Redesigning a nanobody against a universal stress protein, edit by edit

The target is a universal stress protein from the bacterium Liquorilactobacillus, a member of a widespread family linked to survival under stress. The sequence used here may be only one domain of it.

Target sequence: MYKNILIGIDGSKQAKQAFEVGCNLAKVLSAKVSLLWVVNRDRSMDVSFGVGAEFYQDVADQAKEKIKPYQDAAKEKGVEVKAEVLIGNVKEVLSDTYPKEHQIDLIVIGQTGMNSIEKVVVGSHTSYVVRNSACDVLVVK

The binder is a nanobody, a single antibody domain that reaches its target mainly through three loops, CDR1, CDR2 and CDR3.

Starting design: EVQLVESGGGLVQAGESLRLSCAASGSTFGISWMGWYRQPPGKQREGVAAIAYSGGTAYAESVKGRFAISKANAKNTVYLQMNSLRPEDTAVYYCKVHRGGEDYWGQGTQVTVSS

Here is the predicted structure of the unmutated complex.
């Protein structure tokens, strides 16, 4: 079934929930897991604050420290896992470039919208990945 | 959908301090960075400070050493500590969240610094 699962990680509660679901599924399926934290780089930050490559590398270095507990937890669950931090366009990296390069057949990500009691609006991030990914996407609520 | 609630603005005298806060509600998944912008009277909105979701910070040159941005891990709240305030810091301050190439803005809070 699924052999190569990508889990989108950041520091949010929703990413932690996605991680738990994705790892439990990978364990049952004997699938490999890629944990990916994308440091999104866009022009508004660069223009507003005059930052460049060194700033984004520093941000990525901090993310590398924060992704380690996820990697350790996956290993403790007995899941074959690798963790990466990349700088780039988060929508394109998650939906296209990373899955193509790593033969990802399932993407697991958190929901970016509100719960069903509040006004549910299709979140641009998660909605983009669902609409534009060539592989299956599991959105964890 | 991210909703932003700003607080902490007011009238102060030059040399005093204020602390602005901005609470983000809803899912924080996919947030790239949060920050503060300001619009001085008769001028265009300008960046003040930003914090990447993983923790890196950036500042406008005019506020370095006087302003500090921070965030509370469990509260989805960003703070702007503004020390040694000057009359030229008078502006409407806006909180901003950047998620997946989109910007979400707060309503703004007035900061007025009298001499």
């Amino acid at each position: 079934m699924y052999k190569n699962i990508l889990i989108g990680i950041d520091g949010s509660k929703q990413a932690k929930q996605a991680f738990e679901v994705g790892c439990n599924l990978a364990k049952v399926l004997s699938a490999k897991v890629s944990l990916l934290w994308v440091v999104n780089r866009d022009r508004s930050m660069d223009v507003s604050f005059g930052v460049g490559a060194e700033f984004y590398q520093d941000v990525a270095d901090q993310a590398k420290e924060k992704i380690k507990p996820y990697q350790d937890a996956a290993k403790e669950k007995g899941v074959e896992v690798k963790a990466e931090v990349l700088i780039g366009n988060v929508k394109e990296v998650l939906s296209d470039t990373y899955p193509k390069e790593h033969q990802i057949d399932l993407i697991v990500i958190g929901q970016t919208g509100m719960n069903s009691i509040e006004k549910v609006v299709v979140g641009s991030h998660t909605s983009y990945v669902v609409r534009n990914s060539a592989c299956d996407v599991l959105v964890v609520k | 959908e991210v909703q932003l609630v700003e607080s902490g603005g007011g009238l102060v005298q030059a040399g005093e301090s204020l602390r602005l806060s901005c609470a983000a509600s809803g899912s924080t998944f996919g947030i790239s960075w949060m920050g503060w912008y300001r619009q001085p009277p008769g001028k265009q909105r300008e960046g003040v400070a930003a914090i990447a979701y993983s923790g890196g910070t950036a500042y406008a040159e005019s506020v370095k050493g006087r302003f500090a941005i921070s965030k509370a891990n469990a509260k989805n709240t960003v703070y702007l500590q503004m020390n040694s305030l000057r009359p030229e810091d008078t502006a409407v301050y806006y909180c901003k969240v950047h998620r997946g190439g989109e910007d979400y803005w707060g309503q703004g809070t007035q900061v007025t610094v009298s001499s």

Residues are numbered sequentially along each chain. Everything said here about structure and binding comes from computational prediction; nothing was measured in a laboratory.

In the starting model, CDR1 laid Phe29 across the target's Asp10, Gln14, Thr112 and His125, while Ser27 hydrogen-bonded to Gln14. Trp33 of CDR1 and Ala50 of CDR2 packed against the target's Met45 and Phe49, on a helix. Further along CDR2, Ser54 sat by Val59, Gln62, Ala63 and Lys66. In CDR3, His98 met Asp42, and the backbone of Gly100 hydrogen-bonded to Lys91.

Each trial below applied its edits to the running best, the strongest design so far by prediction. The edits come first, which leaves a moment to guess.

1. The first trial put serine in place of Phe29, serine in place of Ala50 and tyrosine in place of Gly100. Under this variant, interaction with the target was predicted to be strongly disfavoured, so the starting design remained the running best. Phe29 had covered a broad patch around Gln14 and His125, and Ala50 had touched Met45 and Phe49. The new side chains could not be placed reliably. A likely reason is that serine is too small and polar to replace the phenylalanine's contacts, but three edits came together and none can be singled out.

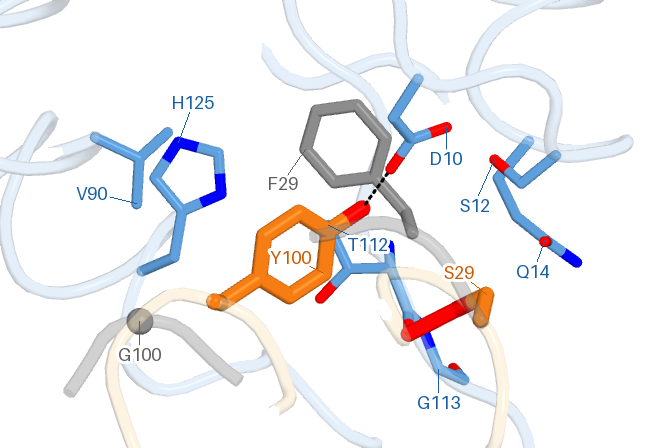
Serine in place of Phe29 and tyrosine in place of Gly100, with old side chains gray, new ones orange and the target's Asp10, Ser12, Gln14, Val90, Thr112, Gly113 and His125 blue. Each close-up shows one of several predicted models, with close polar atoms joined by dashes; the discussion ignores those that don't recur across predictions.

2. The second trial kept two of those edits, serine in place of Phe29 and serine in place of Ala50, and left Gly100 alone. The model said the pair greatly weakens the interface with the target, and the running best stood. So the tyrosine at 100 was not needed for a large predicted loss. Both serines replace nonpolar side chains that had rested on the target, which may be the problem, though the trial does not divide the blame between them.

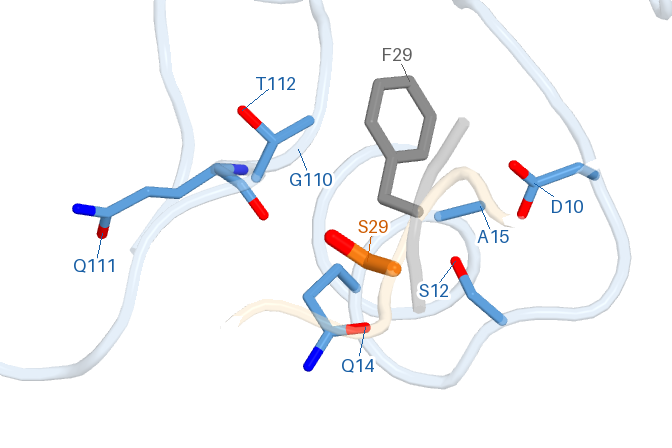
Serine in place of Phe29, laid onto the earlier design's pose, near the target's Asp10, Ser12, Gln14, Ala15, Gly110, Gln111 and Thr112.

3. Next came two edits in CDR2: serine in place of Ala50 and isoleucine in place of Ser54. Applied to the running best, they were predicted to disfavor binding, and neither was kept. Ser54 had hydrogen-bonded through its side chain to the backbone of the target's Val59, and through its own backbone to Lys66. Isoleucine's side chain cannot make the first of those bonds, which may have counted against it. With no dependable pose for either new residue, the effects of the two edits stay tangled.

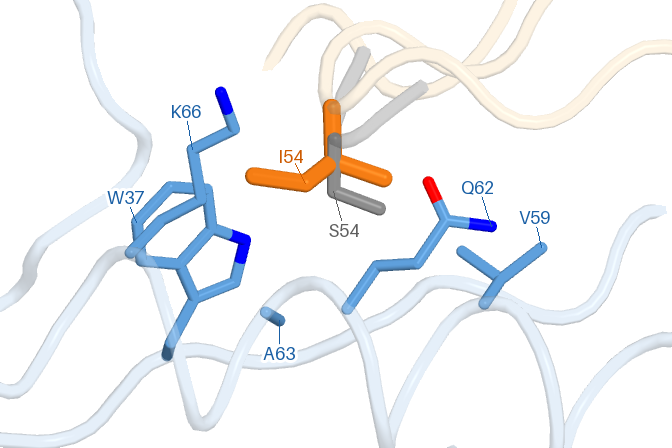
Isoleucine in place of Ser54, near the target's Trp37, Val59, Gln62, Ala63 and Lys66.

4. This trial edited CDR1 twice, with leucine in place of Ser27 and aspartate in place of Ser32. The pair in the binder, when compared with the running best, was predicted to produce looser binding, and the running best did not change. Ser27 had hydrogen-bonded to Gln14 and to the backbone of Gln111, while Ser32 had hydrogen-bonded to Asn40. Leucine's side chain cannot hydrogen-bond, a plausible cost at 27. The aspartate's part is unclear, since the model did not settle where it would sit.

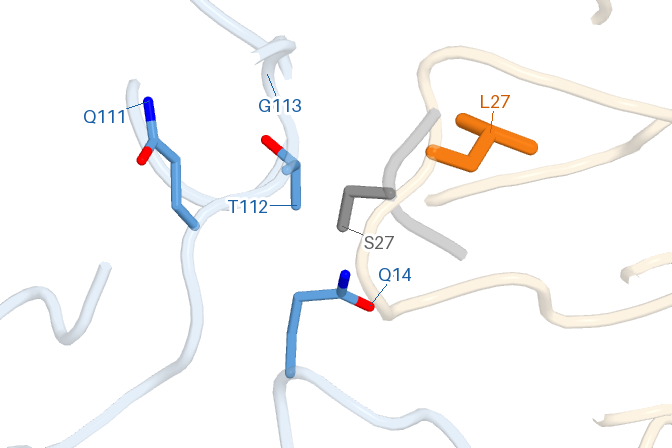
Leucine in place of Ser27, laid onto the earlier design's pose, near the target's Gln14, Gln111, Thr112 and Gly113.

5. Three arginines went into CDR3, in place of His98, Gly100 and Glu102. Under this variant, interaction with the target was predicted to be strongly disfavoured, and all three were dropped. His98 had hydrogen-bonded to Asp42, Gly100 had used its backbone to reach Lys91, and Glu102 had only grazed Ser124. An arginine might have suited Asp42, but so much added positive charge near Lys91 probably did not help. The modelled contacts of the arginines were too uncertain to say more.

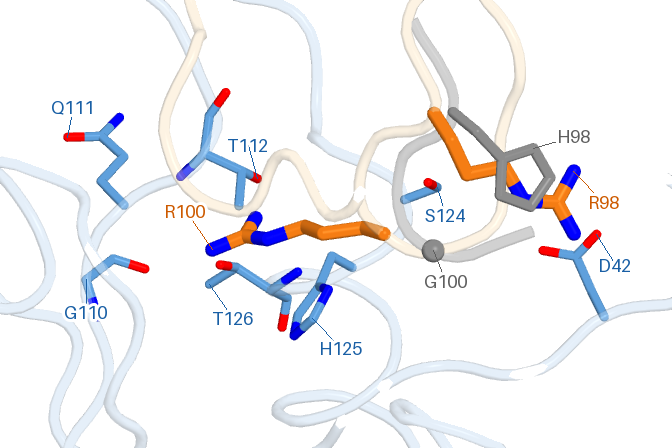
Arginine in place of His98 and of Gly100, laid onto the earlier design's pose, near the target's Asp42, Gly110, Gln111, Thr112, Ser124, His125 and Thr126.

6. Here the edits were serine in place of Phe29, serine in place of Trp33 and arginine in place of Tyr53. The model said the trio greatly weakens the interface with the target, so the running best was retained. Two of the three aromatic residues had covered separate areas: Trp33 lay on Met45 and Phe49, and Phe29 around Gln14. Tyr53, in CDR2, had packed on Asp10, Gly11 and Ser12. Losing three aromatic side chains at once is a reasonable explanation, though the share owed to each is unknown.

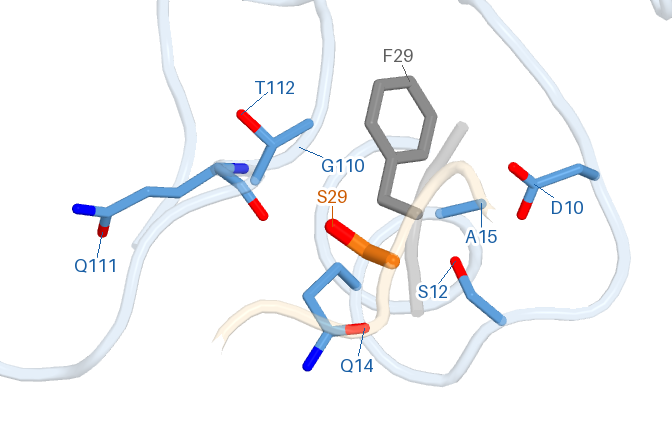
Serine in place of Phe29, laid onto the earlier design's pose, near the target's Asp10, Ser12, Gln14, Ala15, Gly110, Gln111 and Thr112.

7. This trial combined leucine in place of Phe29, tyrosine in place of Ala50 and asparagine in place of Tyr104. Applied to the running best, the set was predicted to disfavor binding by a wide margin, and it was set aside. Leucine is still greasy but lacks the aromatic ring that had lain on Gln14 and His125. Tyrosine is far bulkier than the alanine beside Met45 and Phe49, so crowding is possible. Tyr104, late in CDR3, had no lasting contact with the target to lose.

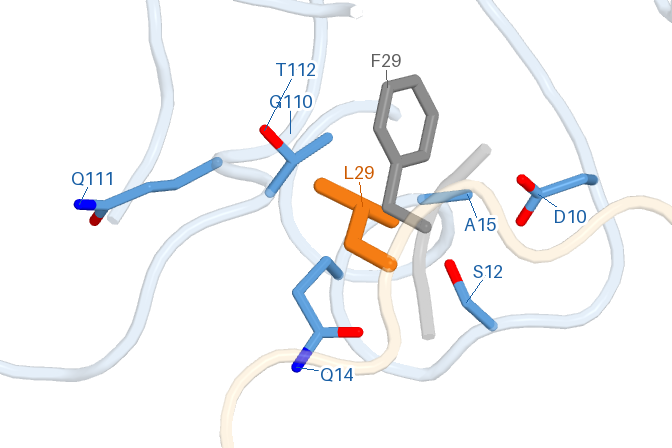
Leucine in place of Phe29, laid onto the earlier design's pose, near the target's Asp10, Ser12, Gln14, Ala15, Gly110, Gln111 and Thr112.

8. Leucine again replaced Phe29, now with alanine in place of Ser32 and arginine in place of Tyr104. This variant, when compared with the running best, was predicted to produce much looser binding, and the starting design still led. Alanine cannot keep the side-chain hydrogen bond that Ser32 had made to Asn40, which may be part of the cost. The trial does not separate that from the changes at 29 and 104.

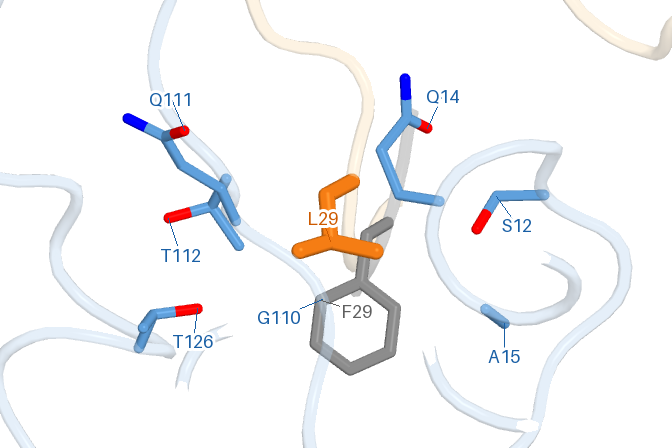
Leucine in place of Phe29, laid onto the earlier design's pose, near the target's Ser12, Gln14, Ala15, Gly110, Gln111, Thr112 and Thr126.

9. The ninth trial brought together aspartate in place of Ser32, methionine in place of Ala52 and isoleucine in place of Ser54. Under this variant, interaction with the target was predicted to be favoured, and all three edits were carried forward. Asp32 kept the hydrogen bond to Asn40 and packed on it too. Met52, in CDR2, reached Met45 and Phe55 as well as Val59. Ile54 gave up the serine's hydrogen bonds but packed on Trp37, Val59, Gln62, Ala63 and Lys66. Greasy side chains plausibly suit this largely nonpolar stretch, though the gain belongs to the trio.

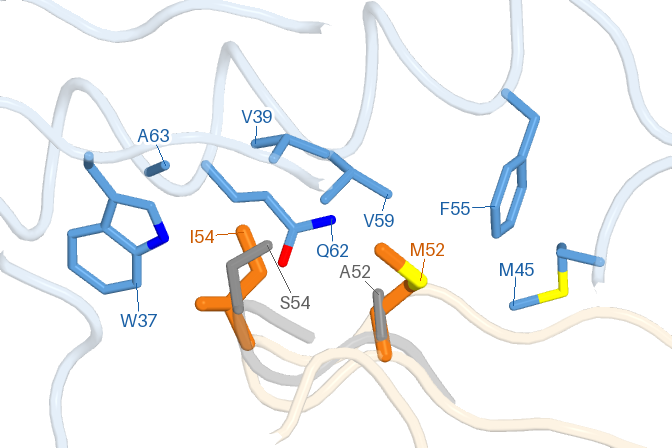
Isoleucine in place of Ser54 and methionine in place of Ala52, near the target's Trp37, Val39, Met45, Phe55, Val59, Gln62 and Ala63.

10. On that new running best, tryptophan replaced Ile54 and glutamine replaced Glu102. The model said the pair weakens the interface with the target, and both edits were discarded. Trp54 touched the same five target residues as isoleucine had. Gln102, being uncharged, lost the salt bridge Glu102 had made with Lys91. The binder also shifted: Ser27 lost its contacts with Gln14, Gln111 and Thr112, while Thr57 gained a backbone hydrogen bond to Gln62. The lost charge pairing is one likely factor, but the bulkier tryptophan may matter as well.

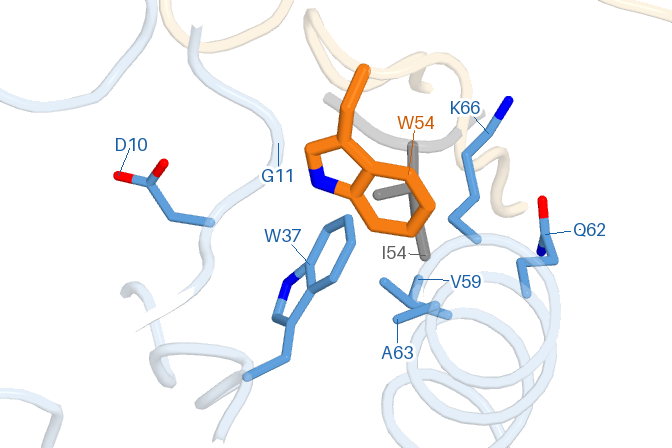
Tryptophan in place of Ile54, near the target's Asp10, Gly11, Trp37, Val59, Gln62, Ala63 and Lys66.

11. Valine in place of Asp32 and histidine in place of Ala58 came next. Applied to the running best, they were predicted to disfavor binding strongly, and neither stayed. Asp32 had hydrogen-bonded to Asn40, something valine's side chain cannot do. Ala58, at the end of CDR2, had rested on Phe49, where a larger, more polar histidine may fit less well. Neither replacement had a trustworthy modelled position, so the cause remains open.

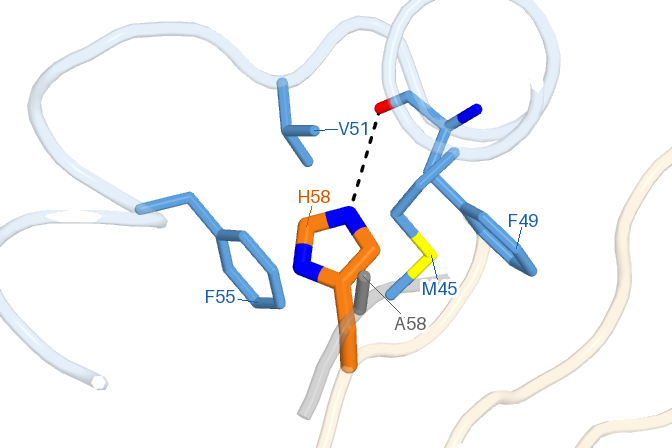
Histidine in place of Ala58, near the target's Met45, Phe49, Val51 and Phe55.

12. This trial placed asparagine in place of Met52 and lysine in place of Arg99. The two edits, when compared with the running best, were predicted to produce much looser binding, and the running best held. Met52 had packed on Met45, Phe55 and Val59, a nonpolar group that offers little to a polar asparagine. Arg99, in CDR3, had packed on Thr112; lysine keeps the charge but has a different shape. The contribution of each was not isolated.

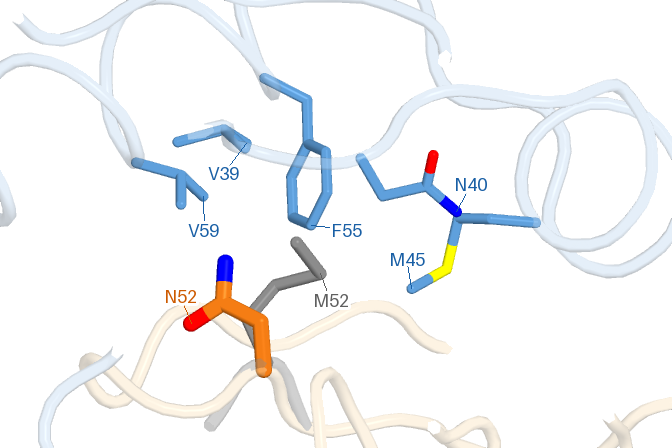
Asparagine in place of Met52, laid onto the earlier design's pose, near the target's Val39, Asn40, Met45, Phe55 and Val59.

13. Two glycines were edited next, with asparagine in place of Gly56 and tyrosine in place of Gly100. Under this variant, interaction with the target was predicted to be favoured, and both edits joined the running best. Asn56, in CDR2, packed on Phe55 and Val59 and hydrogen-bonded to Gln62, where glycine had made only marginal contact. Tyr100 hydrogen-bonded to Asp10 and packed on Asn40, Val90 and His125, replacing the glycine's backbone bond to Lys91. Elsewhere, Lys96 lost a hydrogen bond to Ser44. Side chains where there had been none probably helped, but the two edits share the credit.

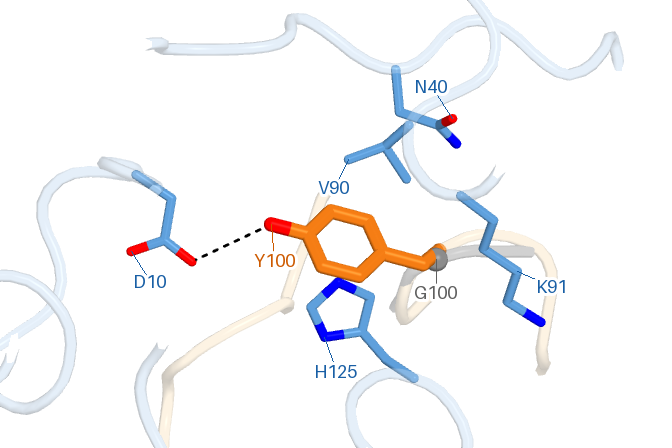
Tyrosine in place of Gly100, near the target's Asp10, Asn40, Val90, Lys91 and His125.

14. Back in CDR2, tyrosine replaced Ala50 and leucine replaced Ile54. The model said the pair greatly weakens the interface with the target, and it was rejected. Leu54 kept the isoleucine's contacts with Trp37, Gln62, Ala63 and Lys66. Tyr50 even added Phe55 to its contacts with Met45 and Phe49, yet neighboring Trp33 lost Ser44 and Phe49. The large tyrosine may have displaced the tryptophan, though this pair alone cannot prove it.

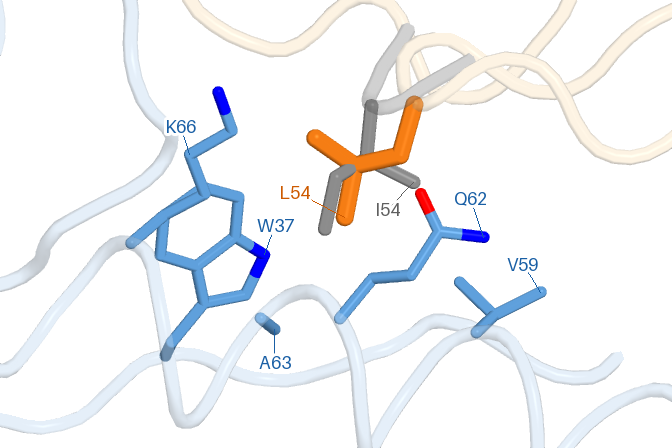
Leucine in place of Ile54, near the target's Trp37, Val59, Gln62, Ala63 and Lys66.

15. Isoleucine in place of Ser27 was paired with leucine in place of Tyr100. Applied to the running best, they were predicted to disfavor binding, and neither was adopted. Ile27 had no stable contact, losing the serine's bonds to Gln14 and Gln111. Leu100 held on to His125 but lost Asp10, Asn40 and Val90. Glu102 also lost a hydrogen bond to Ser124, while Thr28 gained packing on Gln14 and Arg99 a hydrogen bond to Thr112. Leucine lacks tyrosine's ring and hydroxyl, a likely part of the loss.

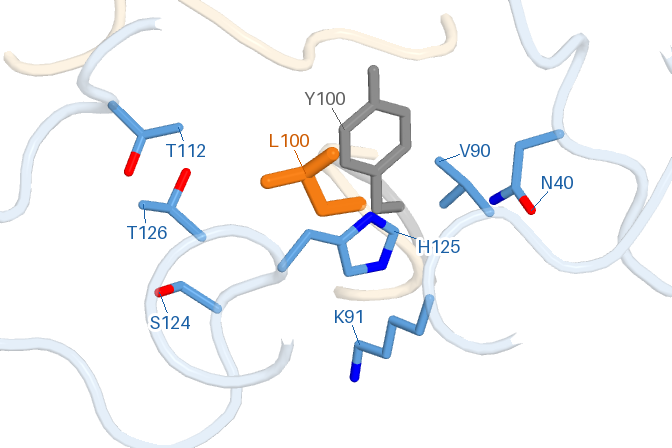
Leucine in place of Tyr100, near the target's Asn40, Val90, Lys91, Thr112, Ser124, His125 and Thr126.

16. The last trial put leucine in place of Ser27 and serine in place of Phe29. The pair in the binder, when compared with the running best, was predicted to produce tighter binding, and both edits were kept. Leu27 merely brushed Gly113. Ser29 gave up most of the phenylalanine's broad contact, keeping Gln14 and hydrogen-bonding to the backbone of Gly113. Tyr100 gained a backbone hydrogen bond to Lys91, and Glu102 lost its bond to Ser124. On balance these contacts do not explain the improvement.

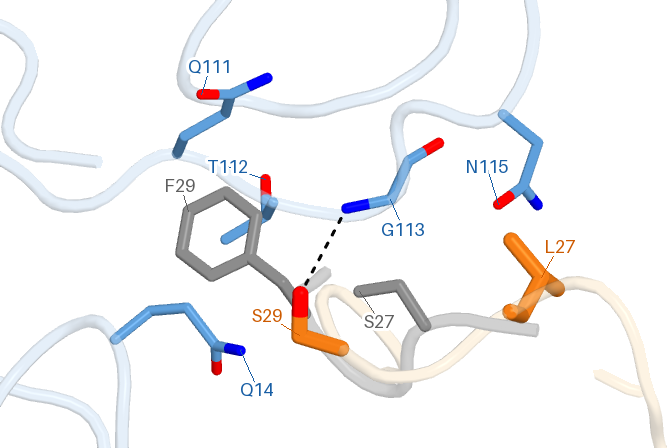
Serine in place of Phe29 and leucine in place of Ser27, with the old binder laid onto the new pose, near the target's Gln14, Gln111, Thr112, Gly113 and Asn115.

The design from this last trial is the overall best, predicted to bind far better than the start. It carries seven edits: Leu27, Ser29, Asp32, Met52, Ile54, Asn56 and Tyr100.

Final design: EVQLVESGGGLVQAGESLRLSCAASGLTSGIDWMGWYRQPPGKQREGVAAIMYIGNTAYAESVKGRFAISKANAKNTVYLQMNSLRPEDTAVYYCKVHRYGEDYWGQGTQVTVSS

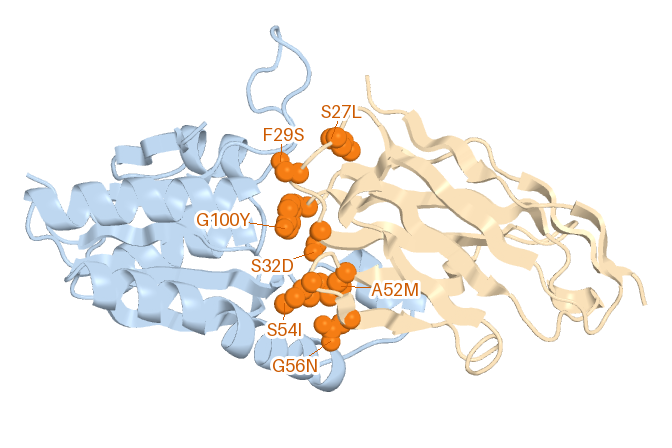
The whole final complex, with the target pale blue, the binder pale orange and the side chains that differ from the start shown as orange spheres.

What does this target want from a binder? The predictions favor a nonpolar core set against Met45, Phe49, Phe55 and Val59 of the target. Trp33 and a small Ala50 and Ala58 serve it, with Met52 alongside. Both serine and tyrosine at 50 appeared only in losing combinations, as did asparagine at 52 and histidine at 58. At 54, isoleucine beside Trp37 and Ala63 is favored, although it also lost once alongside serine at 50; tryptophan and leucine there fared worse in pairs.

Around that core, the predictions favor polar partners. Position 32 seems to want a side chain that can hydrogen-bond to Asn40, since alanine and valine both came in losing sets. Aspartate is the current choice, with the caution that it sits near the negatively charged Asp42. Asn56 suits the mixed surface of Phe55, Val59 and Gln62, and Tyr100 suits Asn40, Val90 and His125. In CDR3, keeping His98 near Asp42, Arg99 near Gly113 and Glu102 near Gly123 is the safer course, as every set that changed them lost.

Positions 27 and 29 call for the most care. Serine at 29 lost in three early combinations and then won beside leucine at 27 in a much-edited binder, while that same leucine had lost earlier. Their value appears to depend on the rest of the design, so they are best tested together, and again whenever the surroundings change. What to avoid, on these predictions, is bulk at 50, polar side chains at 52, and extra positive charge around Lys91.